# A nanobody CDR3 loop at the surface of PqqD

The target was the pyrroloquinoline quinone biosynthesis protein PqqD from unclassified Theionarchaea, possibly one domain of it: MKAKLRKGVRIRPEAFGGVVQIKDGGAFQVDPIGFDIISQIKEGIEIDHIIKNMKEKYEDSPKVEEDIHKFTQKLVEEGVIEIEKE

The starting binder was a nanobody of sequence: QVQLQESGGGLVQAGSSLRLACAATGSISIFDEMGWYRQAPGKQRGMVAIIKSDGSINYADSVKGRFTISRDNAKNTVYLQMNSLKPEDTATYYCHALRNLLKSRGILRRLYWGQGTQVTVSS

Co-folded model of the target and the binder:
Amino acid sequence: MKAKLRKGVRIRPEAFGGVVQIKDGGAFQVDPIGFDIISQIKEGIEIDHIIKNMKEKYEDSPKVEEDIHKFTQKLVEEGVIEIEKE
Amino acid sequence: QVQLQESGGGLVQAGSSLRLACAATGSISIFDEMGWYRQAPGKQRGMVAIIKSDGSINYADSVKGRFTISRDNAKNTVYLQMNSLKPEDTATYYCHALRNLLKSRGILRRLYWGQGTQVTVSS
Repeated sequence: MKAKLRKGVRIRPEAFGGVVQIKDGGAFQVDPIGFDIISQIKEGIEIDHIIKNMKEKYEDSPKVEEDIHKFTQKLVEEGVIEIEKE
Repeated sequence: QVQLQESGGGLVQAGSSLRLACAATGSISIFDEMGWYRQAPGKQRGMVAIIKSDGSINYADSVKGRFTISRDNAKNTVYLQMNSLKPEDTATYYCHALRNLLKSRGILRRLYWGQGTQVTVSS
């Protein structure tokens, strides 16, 4: 499954993690983990591969996978990313 | 989605009072934090007063004892009562709100800002 940033979304790294701005003027703060996930989505990395990368960086557990799915689902709901159809 | 609209700014003499209001287009009960920031020309935007969902309140040292933040959930409005105004209080005042969407591993916070209302205090 592959996601991409919605049109007009801008991201910027910050010391606390990062800032995300969407087309209609909405803004978000994320922590370093959240910014890492969003950056990988921007680079075109598939979600399953993002989960693998994050398990290697942090911990190899089902909780990492759960957290990433929850985070990406919320990004879809808030209009930051969209899921690409095959 | 939810928008914030400030009102109540203006030009006043030192020692006067003003009451700012920030009306939301939706329920403010969803916010974990609301408050006021201000920015004078050439300065960074700085916190003035913050009220959290648990009722705790923080003020900048420069306004303690003079400014009071309050909220009215029924009117979806947050107020800033500004007493004993000084020329150094001159700034654009911005309403701010924050909603924690995710709080653990992959923290996501949605930020809301009003467009600002000008407060000018003459000596």

The site comprised a target strand running through Ala27, Phe28 and Gln29, the loop residue Asp31, and two helical stretches, one bearing Ile33 and Ile37 and the other extending from Asp67 to Glu78. The nanobody engaged it through CDR3. Residues are numbered sequentially along each chain, without an antibody scheme. All structures and changes in binding described here were computed, and none was measured. Each variant was made from, and compared with, the current lead, meaning the best design up to that point.

## CDR3 along the strand and helices

The first edit put glutamine in place of the binder's Arg109, whose backbone was hydrogen-bonded to that of target Gln29. Following this edit, predicted binding was essentially unaltered, and arginine stayed. Glutamine kept the backbone pairing and added a hydrogen bond to Gln29, suggesting that the positive charge was dispensable.

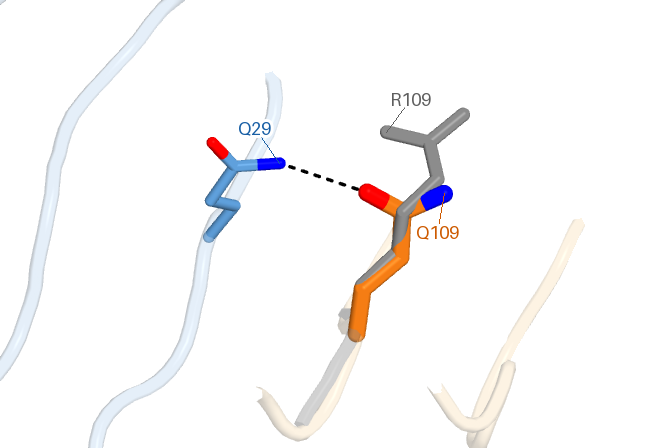
Glutamine (orange) in place of Arg109 (gray), with target Gln29 (blue). Here and below, any dashes link polar atoms that lie close in one sampled model; the description keeps to bonds found in a majority of the models.

Proline was next tried in place of Gly106, which only grazed the target's Asp31, Ile33, Gly34 and Phe71. Predicted affinity improved, and this variant became the current lead. The ring rested against Ile33, Gly34 and Phe71, while the binder's Arg105 lost contact with Ile33. Proline probably covered nonpolar surface that glycine had left open, and may also have stiffened the loop.

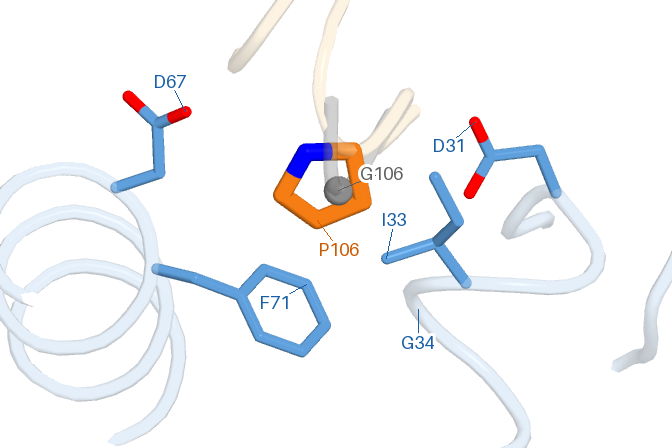
Proline in place of Gly106, with target Asp31, Ile33, Gly34, Asp67 and Phe71.

Tryptophan was introduced in place of Arg110, which lay against target Phe28 and formed a salt bridge with Glu78. Much weaker binding was computed, and the edit was dropped. The variant could not be placed reliably on the target, so its contacts were unknown, although tryptophan has no charge with which to replace the salt bridge.

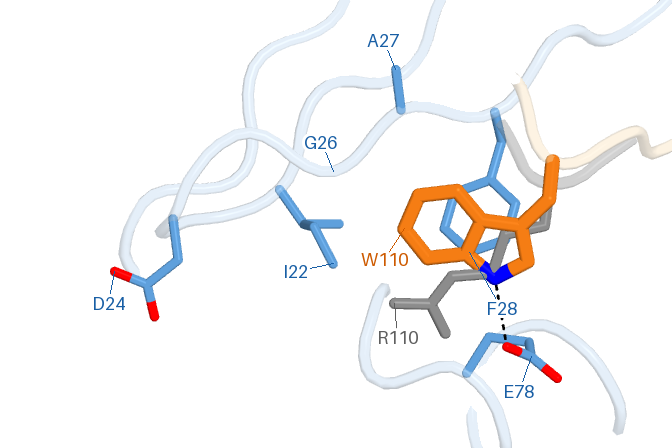
Tryptophan in place of Arg110, with target Ile22, Asp24, Gly26, Ala27, Phe28 and Glu78.

Another variant carried proline in place of Arg105, the salt-bridge partner of target Glu59 and Asp67. This edit tended to improve modelled binding, and the current lead now held both prolines. Pro105 merely brushed Asp31, Ile33 and Asp67. Its neighbour Pro106 shifted from Gly34 to Ile37, and the binder's Ile107 lost its backbone pairing with Asp31. A gain despite these lost polar bonds suggested that proline acted through the shape of the loop.

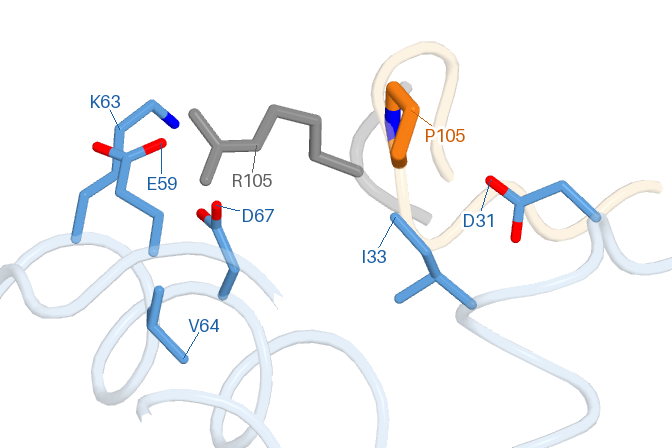
Proline in place of Arg105, with target Asp31, Ile33, Glu59, Lys63, Val64 and Asp67.

## Around Phe71 and Asp31

Valine was tested in place of Leu108, which nestled among the target's Phe28, Phe71 and Leu75. The edit was expected to weaken the complex and was not kept. Valine touched Val30 and Phe71 but lost Phe28 and Leu75, and Ile107 regained its backbone pairing with Asp31. The shorter side chain apparently could not span this hydrophobic patch.

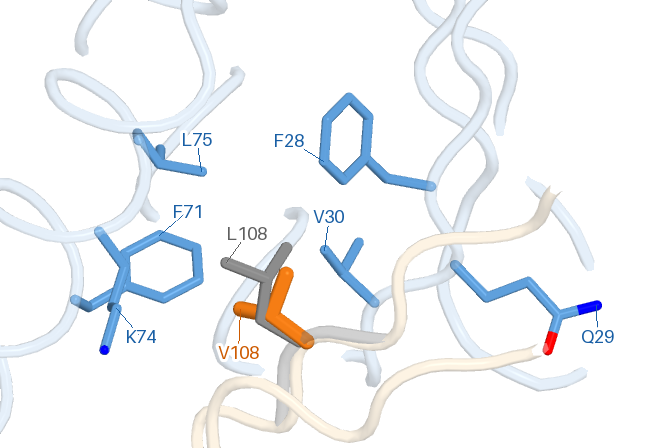
Valine in place of Leu108, with target Phe28, Gln29, Val30, Phe71, Lys74 and Leu75.

Methionine was then put in place of Leu102, which leaned on target Phe71 and Lys74. Predicted binding was little changed afterwards, and leucine remained. Methionine preserved those contacts and reached Lys70, while the binder's Leu101 lost Phe28. Either nonpolar side chain seemed adequate against the aromatic ring and the aliphatic part of the lysine.

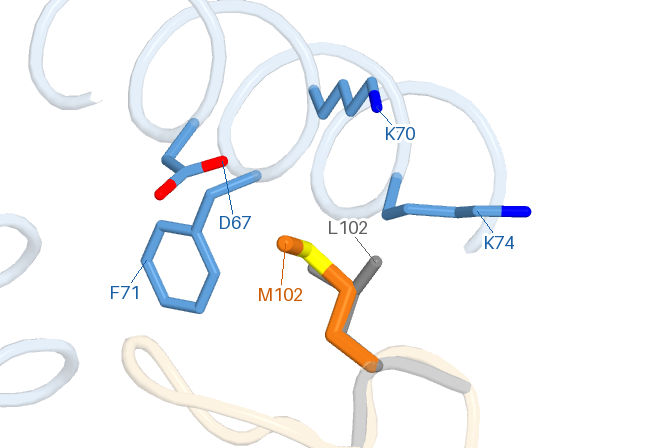
Methionine in place of Leu102, with target Asp67, Lys70, Phe71 and Lys74.

Valine was tried in place of Ile107, which touched target Asp31 and hydrogen-bonded to it through the binder's backbone. Predicted affinity stayed about level, and the current lead stood. Valine made the same contacts, so isoleucine's extra carbon probably contributed little.

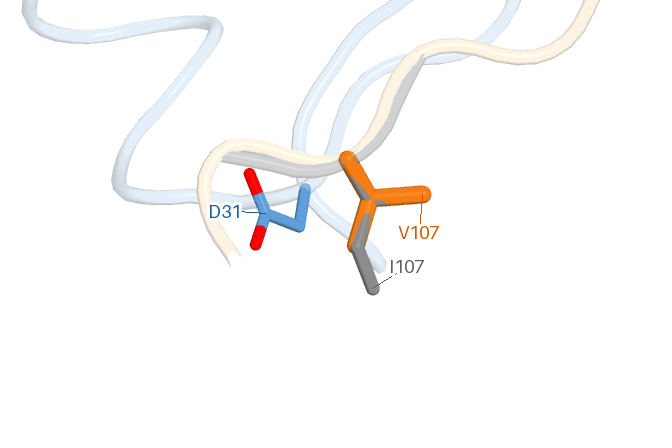
Valine in place of Ile107, with target Asp31.

## Glu78 and the strand edge

Tryptophan in place of Arg110 was revisited with both prolines present, the arginine still meeting target Phe28 and Glu78. The computed binding was far weaker, and arginine was retained. This time the ring was modelled against Ile22, Gly26 and Phe28, and the binder's Arg109 gained a hydrogen bond to Gln29. The added nonpolar contact apparently could not compensate for the salt bridge.

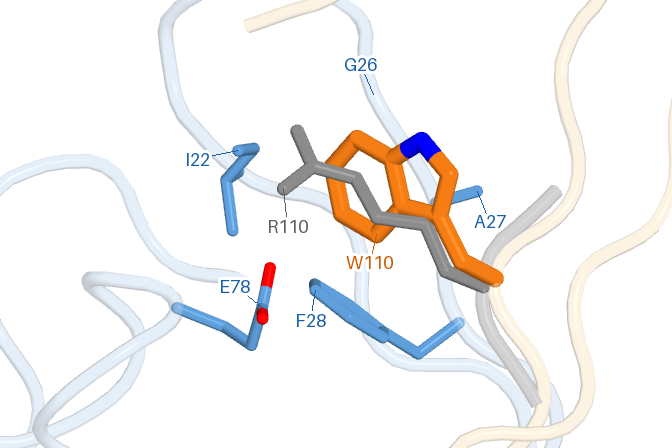
Tryptophan in place of Arg110, with target Ile22, Gly26, Ala27, Phe28 and Glu78.

Proline in place of Arg110 offered another substitute for the residue bridging target Phe28 and Glu78. It worsened modelled binding greatly and was discarded. No trustworthy arrangement of the complex emerged. Besides removing the charge, proline may have distorted the backbone between binder residues 109 and 111, both of which paired with the target strand.

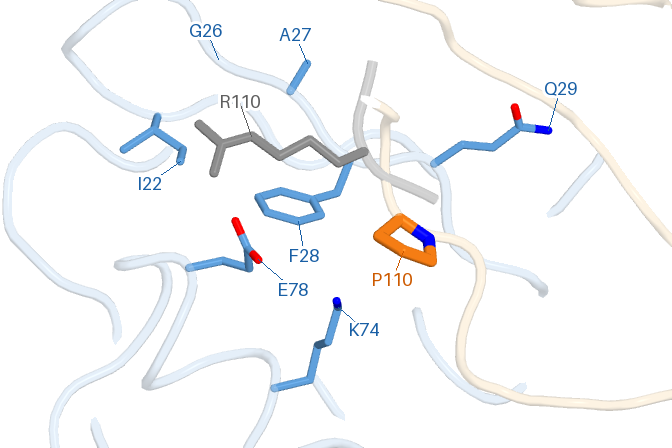
Proline in place of Arg110, with target Ile22, Gly26, Ala27, Phe28, Gln29, Lys74 and Glu78.

Glutamine was placed at position 107, where the binder's isoleucine lay against target Asp31 and offered it a backbone hydrogen bond. The complex was expected to be about as stable as before, and isoleucine stayed. Both interactions persisted. Since valine had behaved similarly, the backbone probably mattered more here than the side chain.

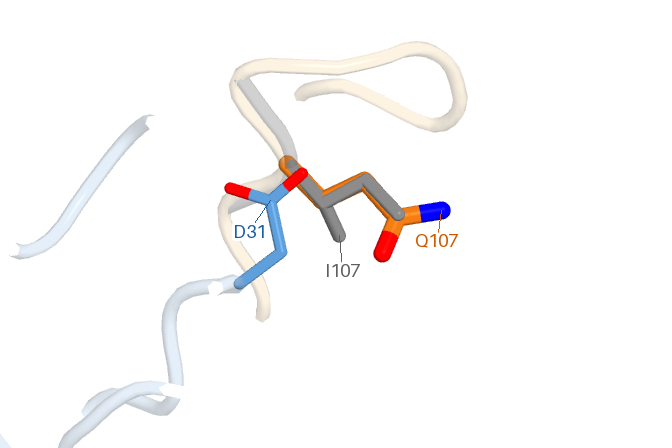
Glutamine in place of Ile107, with target Asp31.

Asparagine was tested in place of Leu111, which paired its backbone with target Ala27 and covered Ala27 and Gln29. With this edit, predicted binding was reduced, so leucine was kept. The backbone bond survived, but the side-chain packing disappeared. A small polar residue presumably made a poor cover for this face of the strand.

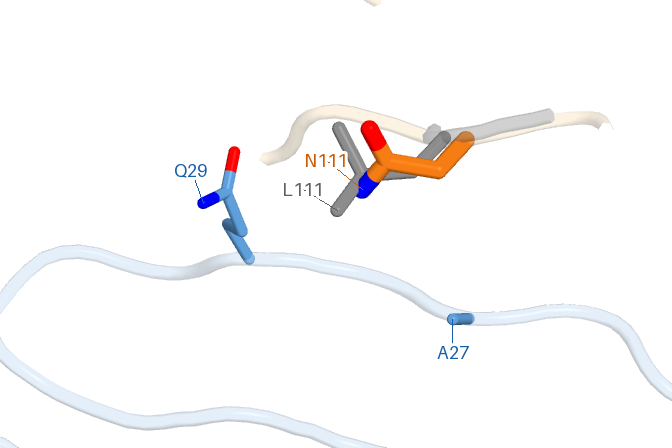
Asparagine in place of Leu111, with target Ala27 and Gln29.

## From Gln29 to Ile37

Aspartate was introduced in place of Pro106, which sat against the target's Ile33, Ile37 and Phe71. Predicted affinity was severely compromised, and proline was retained. Of those contacts aspartate kept only Phe71, and it brought a negative charge close to Asp31. Repulsion and lost packing probably outweighed a new contact between Pro105 and Asp67 and the restored backbone pairing of Ile107 with Asp31.

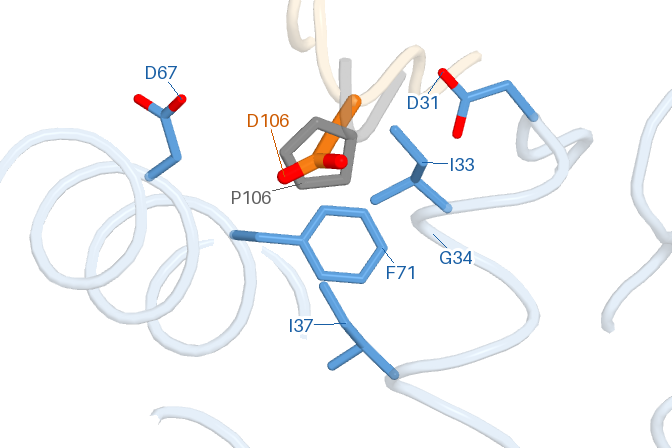
Aspartate in place of Pro106, with target Asp31, Ile33, Gly34, Ile37, Asp67 and Phe71.

Glutamine in place of Arg109, the backbone partner of target Gln29, was re-examined in the current lead. Computed binding was much the same, and the edit was not adopted. Glutamine again added a hydrogen bond to Gln29, and the binder's Leu111 gained contact with Phe28, neither to any evident benefit.

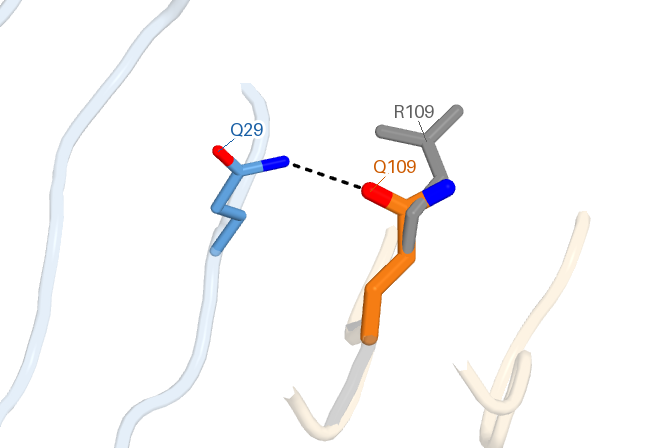
Glutamine in place of Arg109, with target Gln29.

Phenylalanine was also tried in place of Arg109, opposite the same target glutamine. Modelled binding worsened sharply, and arginine remained. The backbone pairing held, the ring lay against Gln29, and Ile107 recovered its pairing with Asp31, so the contacts did not explain the loss. The position may simply suit flexible polar side chains better than a rigid aromatic one.

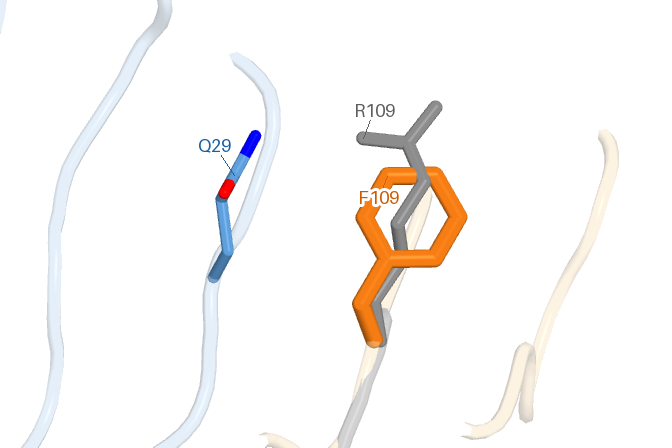
Phenylalanine in place of Arg109, with target Gln29.

Arginine was put in place of Leu111, the binder residue lying over target Ala27 and Gln29. It was expected to weaken the complex greatly and was rejected. Arginine retained the backbone bond to Ala27 and both touched and hydrogen-bonded to Gln29, but no longer covered Ala27. Together with asparagine, it suggested a need for nonpolar cover over that alanine.

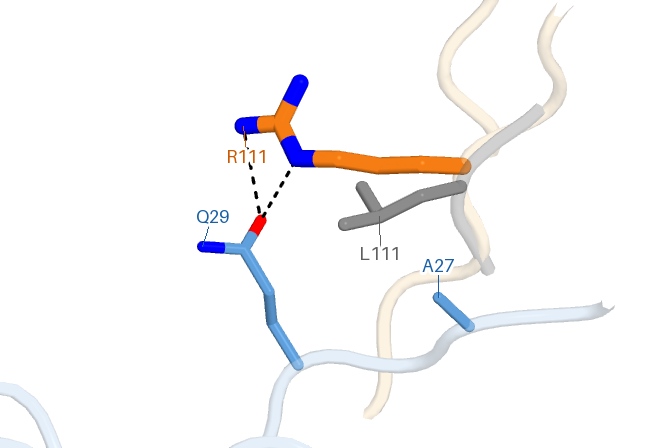
Arginine in place of Leu111, with target Ala27 and Gln29.

Threonine was tested in place of Pro106, within the patch formed by target Ile33, Ile37 and Phe71. Following the edit, predicted binding was greatly reduced, and proline stayed. Threonine kept Ile33 and Phe71, lost Ile37, and hydrogen-bonded to Asp31 and the Gly34 backbone. As with aspartate, Pro105 met Asp67 and Ile107 regained its backbone pairing. Since this uncharged residue also fared poorly, proline's rigid, nonpolar ring was probably what counted.

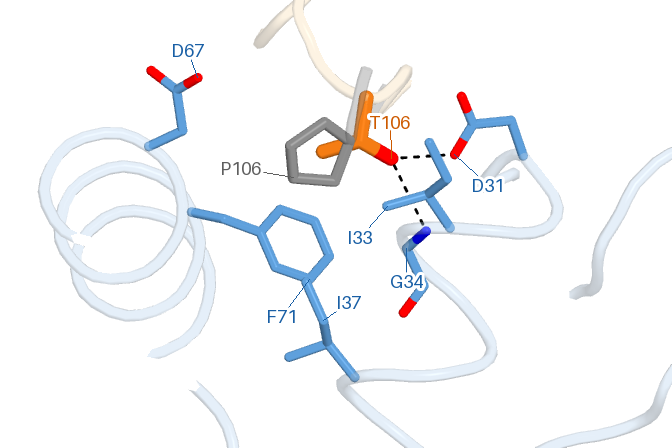
Threonine in place of Pro106, with target Asp31, Ile33, Gly34, Ile37, Asp67 and Phe71.

## The helix from Asp67 to Glu78

Asparagine was tried in place of Pro105, which only skimmed the target's Asp31, Ile33 and Asp67. Predicted affinity fell steeply, and the current lead was unchanged. Asparagine made only glancing contact with Lys63 and Asp67, while Pro106 slipped from Ile37 back to Gly34. This supported the inference that Pro105 served mainly to position its neighbour.

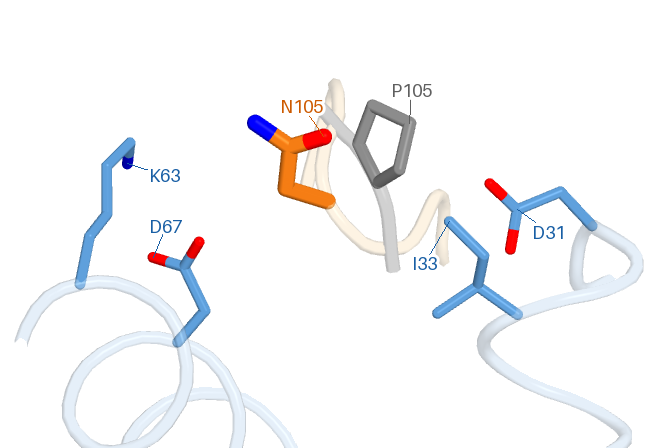
Asparagine in place of Pro105, with target Asp31, Ile33, Lys63 and Asp67.

Isoleucine was introduced in place of Leu102, beside target Phe71 and Lys74. Similar binding was computed, and leucine was kept. Isoleucine touched Lys70 and Phe71, while the binder's Leu101 and Leu108 took up contact with Lys74 and Leu101 lost Phe28. As with methionine, the hydrophobic contacts appeared to redistribute at little cost.

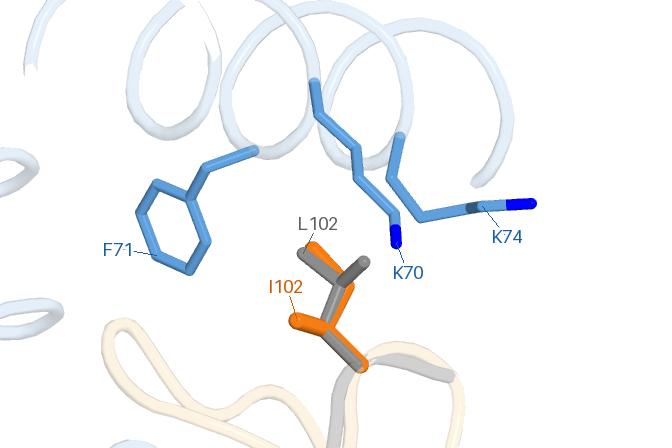
Isoleucine in place of Leu102, with target Lys70, Phe71 and Lys74.

Asparagine was put in place of Arg110, which met target Phe28 and paired with Glu78. The edit worsened modelled binding and was not carried forward. Asparagine still touched Phe28, and Arg109 gained a hydrogen bond to Gln29, but the salt bridge was gone. That charge was the feature missing from every replacement here, making it the likeliest common cause.

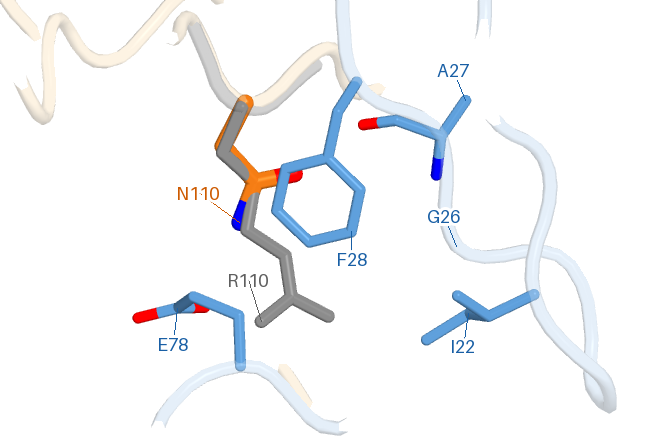
Asparagine in place of Arg110, with target Ile22, Gly26, Ala27, Phe28 and Glu78.

## What the target wants from a binder

The best design carried proline in place of both Arg105 and Gly106. It was predicted to bind far better than the starting nanobody, with moderate confidence in the modelled interface. Its sequence was: QVQLQESGGGLVQAGSSLRLACAATGSISIFDEMGWYRQAPGKQRGMVAIIKSDGSINYADSVKGRFTISRDNAKNTVYLQMNSLKPEDTATYYCHALRNLLKSPPILRRLYWGQGTQVTVSS

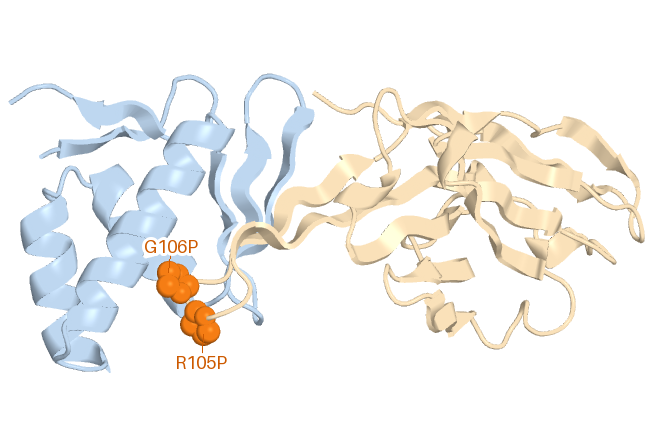
The final complex, with the target pale blue, the binder pale orange and the changed side chains as orange spheres.

The predictions favored a stiff CDR3 turn, with Pro105 apparently setting Pro106 against the target's Ile33, Ile37 and Phe71. They also favored leucine at binder position 108, long enough to reach Phe28 and Leu75, arginine at 110 to pair with Glu78, and leucine at 111 over Ala27. Backbone hydrogen bonds from positions 107, 109 and 111 tied the loop to Asp31 and the strand. Leu101 contacted Phe28 and Glu78 but was never varied.

There was latitude at position 102 among leucine, methionine and isoleucine, at 107 among isoleucine, valine and glutamine, and at 109 between arginine and glutamine. The predictions disfavored polar replacements for either proline or for Leu111, negative charge beside Asp31, a shorter side chain at 108, phenylalanine at 109, and loss of the positive charge at 110. Extra hydrogen bonds did not by themselves improve predicted binding, which appeared to depend more on loop shape, nonpolar fit and the salt bridge to Glu78.